The starting design is a 65-residue minibinder of three helices, set against a MarR family transcriptional regulator from Actinomycetes. Its third helix supplies most of the interface, with polar support from the other two. All structures and outcomes described here are computed, and none has been measured in an experiment.

Target sequence: MTDDRPDLAAMLYPLMRVLIAAETPILAAHDVSMWGYAVLTALDETPVRTQAALAAAIGADKSRIIGTLDELQAAELIERTPDPDDRRVRLLSITAKGRRVRRAVRKGIRAYEDELLSSVPAADRAGFLRSLRALSGR

Starting design: GLSEDELFDFLEEIYVFLKKRGFSDDEIKKIMKKIVPDEVVDKIFDEISFLYYPFRPYLESKYKQ

Predicted structure:
Amino acid sequence: MTDDRPDLAAMLYPLMRVLIAAETPILAAHDVSMWGYAVLTALDETPVRTQAALAAAIGADKSRIIGTLDELQAAELIERTPDPDDRRVRLLSITAKGRRVRRAVRKGIRAYEDELLSSVPAADRAGFLRSLRALSGR
Amino acid sequence: GLSEDELFDFLEEIYVFLKKRGFSDDEIKKIMKKIVPDEVVDKIFDEISFLYYPFRPYLESKYKQ
């Protein structure tokens, strides 16, 4: 087989499908949607964000982000308040309960990911993770 | 019928096509439910929509007419 490498997106896409499919039952067990978990993750990393910045960061369209934020606020996982300097802007933050839920979901996801990584030769695992961080800027 | 992967690809192609034309996620979900059972759509819609923006150039190329 000639190793004429596919585009990186073509190589990464199947992996992302596998990861997301495994996350779905974990998220359901905690009554948090996939988009809700993305919001909680973004707010745990940057505790205060505008709604517009958050929508852009996670790739949600307007109707998706509004519905997701309503669900998270009703579950007391986030707080949102108007920006005192611009009434059209909502400031978002994760609550202590939101951090606990996010942490519990992350624990379940990490358990699956550890199992998936066990199929990679042990010598390659750290290098793989380092490369992902370097390429993603994280 | 279709395998789970074939069904995913089928609905993903519809999603990409309609998203390029400005349809909202709610509108696309409603259209999909006219084509396949509600349970199928409810099971996989979030997976499709969540993958769209990170892989938009790839997916739009994959499903080019």

On the binder's third helix, Leu51, Phe55, Tyr58 and Leu59 gather around the target's Tyr13, while Phe50 lies against the target's Ile20, Met34, Trp35 and Ala38. Charged pairs flank this nonpolar core: binder Asp5 and Asp9 with target Arg17, binder Lys19 with target Asp61, and binder Asp25 and Asp46 with target Arg64. This design is the first baseline, and each trial mutates whichever design is best at that point.

The first trial combines Asp9 to Gln with Tyr58 to Met, and ranks far worse. Asp9 forms a salt bridge with the target's Arg17, and Tyr58 covers the target's Ala9, Ala10 and Tyr13. The variant cannot be placed on the target with confidence, so its contacts are unknown. Losing either the charge or the broad aromatic ring could be responsible, and both residues are retained.

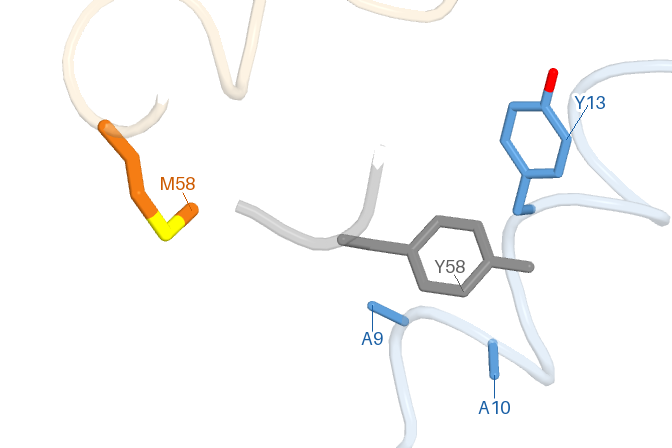
Tyr58 to Met, laid onto the earlier design's pose near target Ala9, Ala10 and Tyr13, with the old side chain gray, the new one orange and target residues blue. In every panel, a dashed line is a polar contact in that particular model; the text goes by what most predictions agree on, which may be fewer bonds.

Glu12 to Ala, on the first helix, ranks level with the baseline. The hydrogen bond to the target's Tyr13 disappears, as do the salt bridges from binder Lys19 and Asp46, while binder Glu47 gains one with target Arg17. The polar contacts seem able to rearrange at little cost. Glu12 stays.

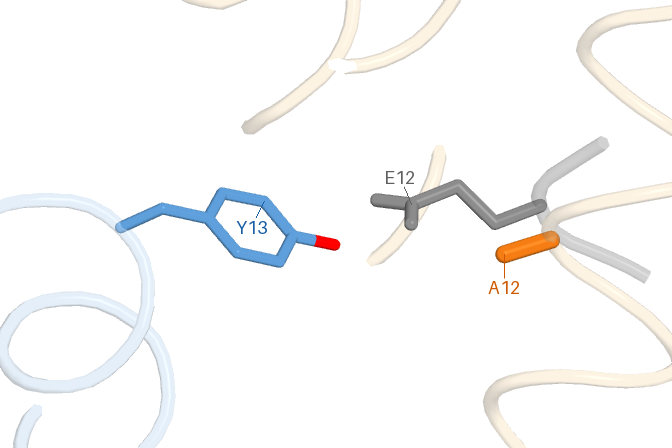
Glu12 to Ala beside target Tyr13.

Lys43 to Tyr, on the third helix, is expected neither to help nor to hurt. The lysine has no lasting contact, whereas the ring rests on the target's Thr24. This small patch apparently adds little, and the mutation is not kept.

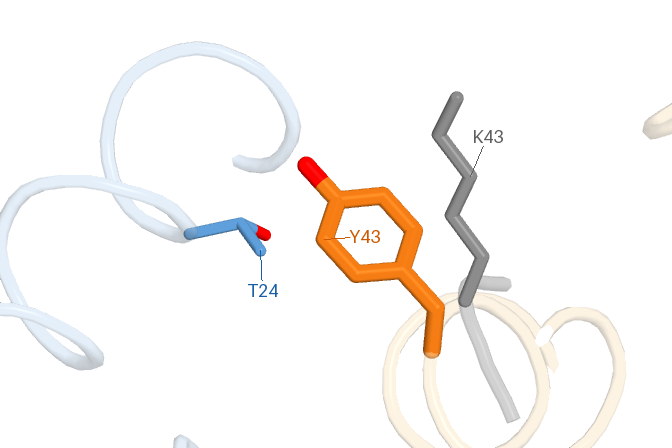
Lys43 to Tyr beside target Thr24.

Ser24 to Thr, in the loop before the second helix, also leaves the ranking unchanged. Serine grazes the target's Asp61, and threonine, one methyl group larger, brushes target Ser63 as well. Neither engages closely, and serine remains.

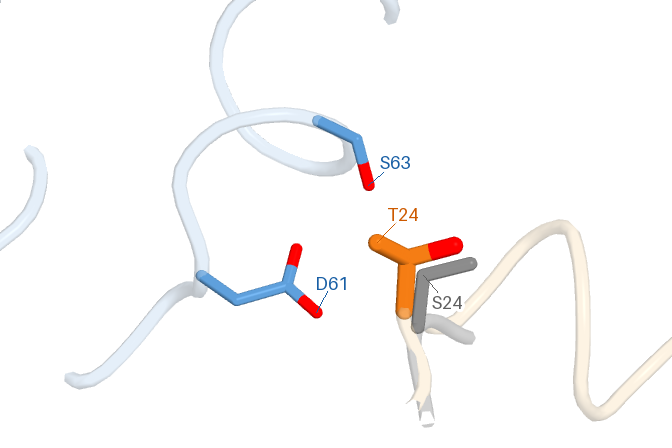
Ser24 to Thr near target Asp61 and Ser63.

Phe50 to Met is predicted to stabilize the complex and becomes the baseline. Of the ring's four target partners, methionine keeps Met34 and Trp35 and gives up Ile20 and Ala38. Nearby, binder Asp46 now reaches target Met34, and binder Glu47 reaches target Ala21. A flexible nonpolar chain may fit this site more easily than a rigid ring, letting the surrounding helix settle closer.

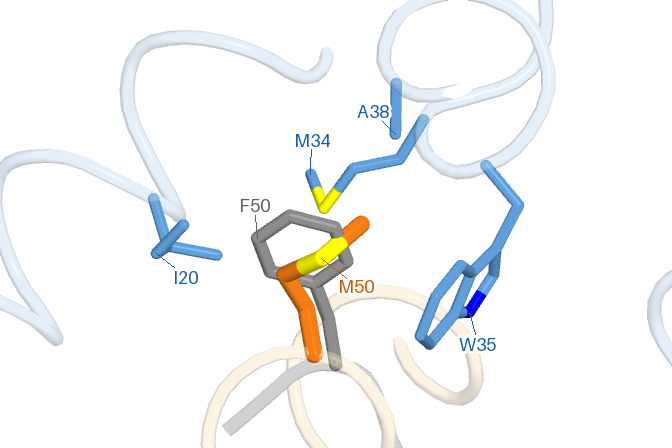
Phe50 to Met among target Ile20, Met34, Trp35 and Ala38.

Tyr53 to Ala, one turn along the same helix, is superior by the score and is carried forward. The tyrosine, which lay against the target's Gly59 in the starting design, has no consistent partner in the Met50 baseline, and alanine only skims that glycine. Elsewhere, the target's Arg64 gains packing from binder Asp25 and a hydrogen bond from binder Ser49. Removing an idle, bulky ring plausibly allows a closer approach.

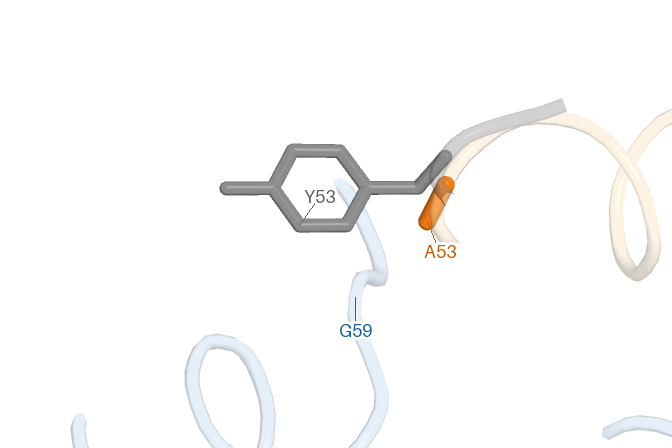
Tyr53 to Ala near target Gly59.

On this baseline, Lys43 to Tyr ranks no differently. A glancing contact with the target's Thr24 becomes firmer packing, again without predicted benefit, so lysine stays.

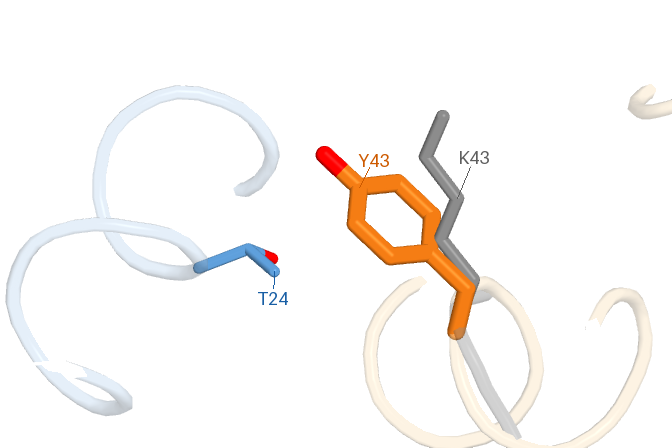
Lys43 to Tyr and the neighboring target Thr24.

Lys29 to Glu together with Pro54 to Leu ranks better, and both enter the baseline. Neither original residue holds a stable contact. Glu29, on the second helix, forms a salt bridge with the target's Arg64, and Leu54, on the third, packs against the target's Met16. Binder Asp26 also engages target Ser63 and Arg64, and binder Ala53 meets target Trp35, although binder Asp25 and Ser49 lose their polar links to Arg64. The charge reversal suits an arginine partner, while leucine adds nonpolar surface and restores a backbone amide hydrogen that proline lacks. Either mutation could account for the gain.

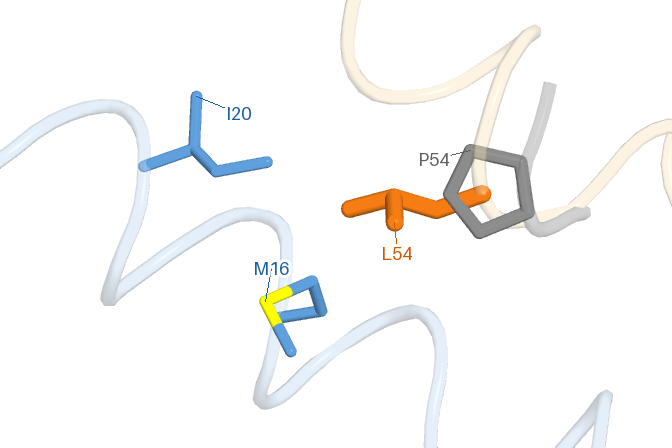
Pro54 to Leu near target Met16 and Ile20.

Pairing Ser24 to Thr with Asp26 to Asn has no appreciable effect on the ranking. Thr24 settles against the target's Ser63. Asn26 loses the salt bridge to target Arg64, but keeps its backbone hydrogen bond to Ser63 and adds a bond to that residue's backbone. The exchanges may offset each other, and neither mutation is adopted.

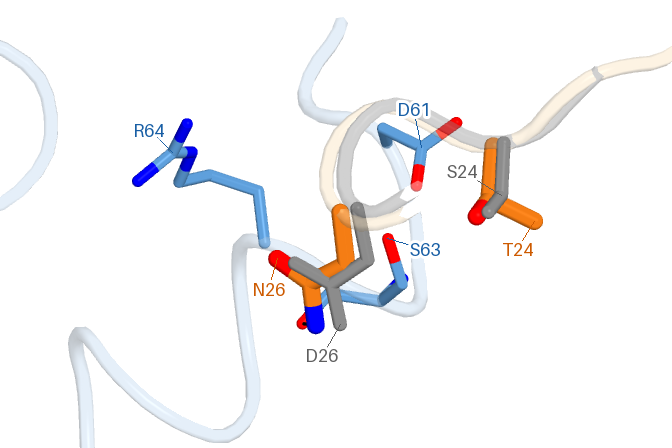
Asp26 to Asn and Ser24 to Thr near target Asp61, Ser63 and Arg64.

Lys43 to Tyr, now in the design carrying Glu29 and Leu54, is neutral by the score. Once more the ring reaches the target's Thr24, which the lysine does not reliably touch. The same result on three baselines suggests that this contact matters little, and it is set aside.

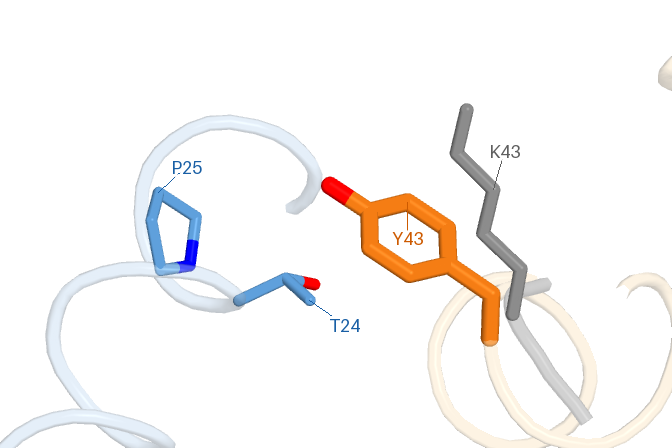
Lys43 to Tyr near target Thr24 and Pro25.

Glu47 to Gln, on the third helix, ranks alongside the baseline and is not retained. The amide preserves both the packing on the target's Ile20 and Ala21 and the hydrogen bond to target Thr24, so these contacts evidently need no negative charge.

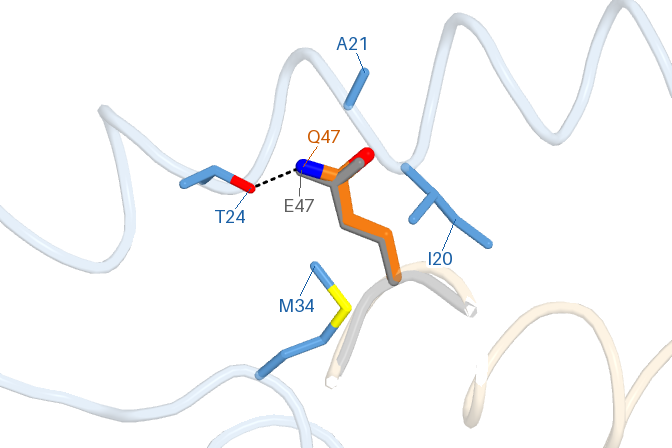
Glu47 to Gln among target Ile20, Ala21, Thr24 and Met34.

Ser24 to Thr on its own is predicted to leave the stability of the complex much as it is. Light contact with the target's Asp61 and Ser63 becomes packing on Ser63, while binder Asp46 loses its salt bridge to target Arg64. The baseline keeps serine.

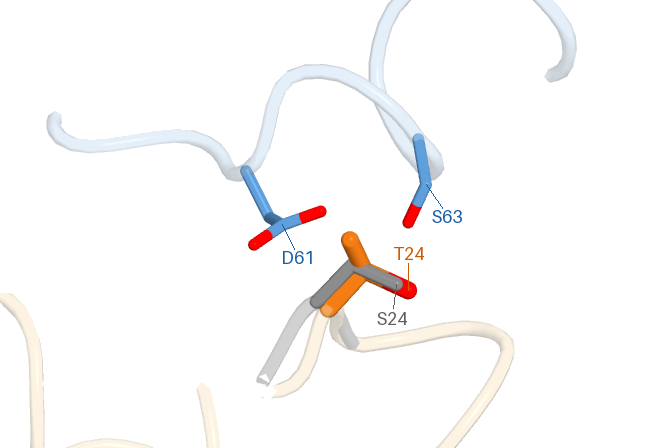
Ser24 to Thr beside target Asp61 and Ser63.

Leu51 to Met, at the center of the interface, is neither superior nor inferior by the score. Methionine meets the same target residues, Tyr13, Met16, Arg17 and Ile20, and binder Leu54 extends to Ile20. Nonpolar chains of similar size seem interchangeable here, and leucine remains.

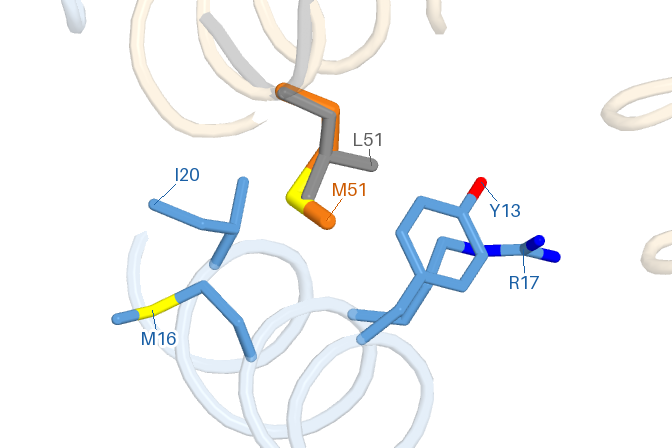
Leu51 to Met against target Tyr13, Met16, Arg17 and Ile20.

Phe23 to Lys, in the binder's loop, makes no real difference to the ranking and is dropped. Both side chains merely graze the target's Asp61. Although lysine brings a complementary charge, no salt bridge forms.

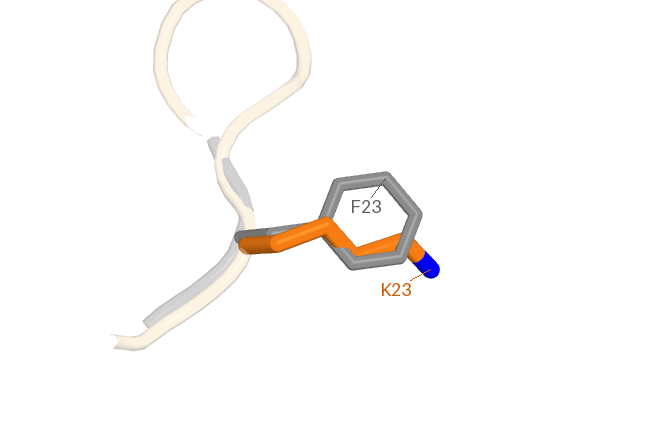
Phe23 to Lys, with no target residue close enough to be drawn.

Phe10 to Leu with Ser61 to Arg is expected to bind about as well as the baseline, which stands. Binder position 10, on the first helix, makes no regular target contact with either side chain. Near the end of the third helix, arginine reaches farther than the unengaged serine, but only to brush the target's Asp7 and Ala9.

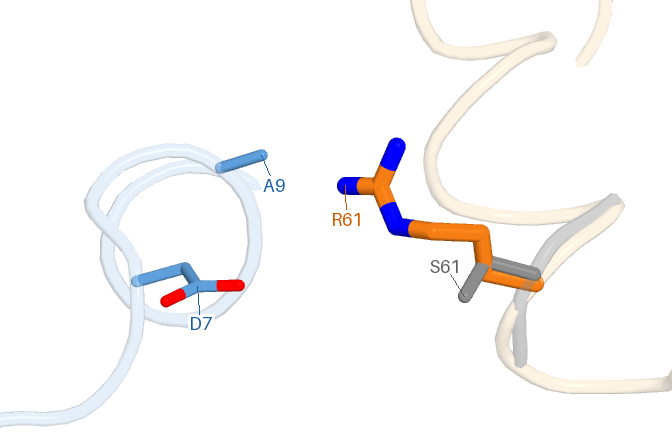
Ser61 to Arg near target Asp7 and Ala9.

With Ser24 to Arg, the ranking again holds steady. Arginine lies against the target's Ser63 without pairing with target Asp61, while binder Asp25 loses its packing on target Arg64 and binder Asp26 loses its salt bridge to it. This loop position appears tolerant of both size and charge, and serine is kept.

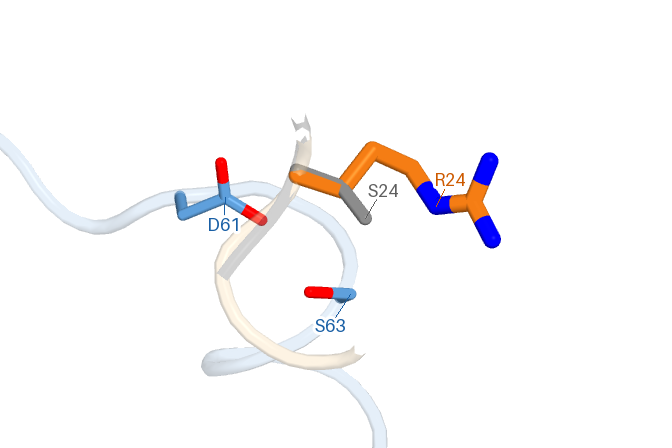
Ser24 to Arg near target Asp61 and Ser63.

Glu47 to Asp is not expected to help or hurt, and is not carried forward. The shorter acid still touches the target's Ile20 but loses Ala21 and the hydrogen bond to Thr24. That bond therefore seems dispensable.

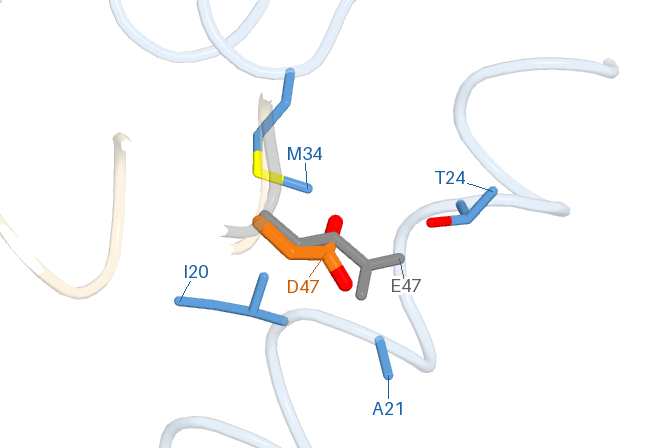
Glu47 to Asp near target Ile20, Ala21, Thr24 and Met34.

Glu29 to Asn ranks about equal to the baseline, which retains glutamate. Asparagine no longer holds the target's Arg64, and binder Asp26 also loses its salt bridge, but binder Asp25 and Ser49 recover their bonds to that arginine. Arg64 can apparently change partners at little cost. The earlier gain from the paired mutations may thus owe more to Leu54, or to removing Lys29, than to this particular salt bridge, though no trial separates those possibilities.

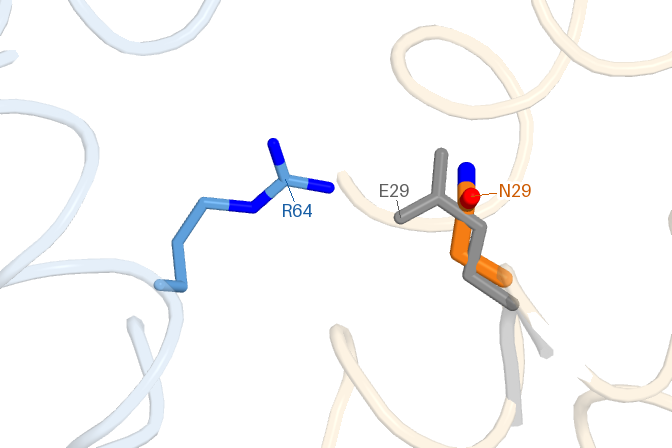
Glu29 to Asn beside target Arg64.

The best design overall carries Lys29 to Glu, Phe50 to Met, Tyr53 to Ala and Pro54 to Leu. It ranks far better than the starting design, and its interface is predicted with confidence, with Met50 now touching the target's Ile20 as well as Met34 and Trp35.

Final design: GLSEDELFDFLEEIYVFLKKRGFSDDEIEKIMKKIVPDEVVDKIFDEISMLYALFRPYLESKYKQ

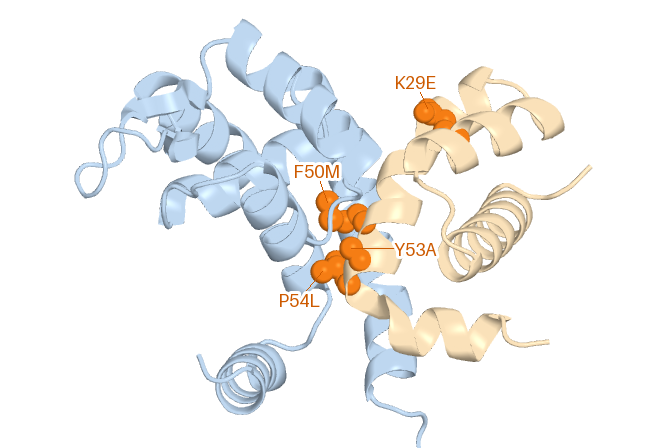
The final complex, with the target pale blue, the binder pale orange and the side chains that differ from the start shown as orange spheres.

For this target, the predictions favor a binder whose third helix presents a closely fitted nonpolar face. Position 50 does better with flexible methionine than with phenylalanine against the target's Met34 and Trp35, and position 53 with alanine than with tyrosine near target Gly59. Position 51 accepts leucine or methionine. Leu54 meets target Met16 in the best design, and the aromatic Phe55 and Tyr58, together with Leu59, cover the surface around target Tyr13.

Around that face, the predictions favor acidic or polar partners for the target's arginines: binder Asp5 and Asp9 for Arg17, and an adaptable group at positions 25, 26, 29 and 46 for Arg64. Extra contacts from binder positions 24, 43 and 61 bring no predicted advantage, and position 47 tolerates glutamate, glutamine or aspartate. What to avoid is rigid bulk at positions 50 and 53, the combination of Lys29 and Pro54, and above all replacing Asp9 and Tyr58 together, the only change tested that is predicted to destabilize the complex severely.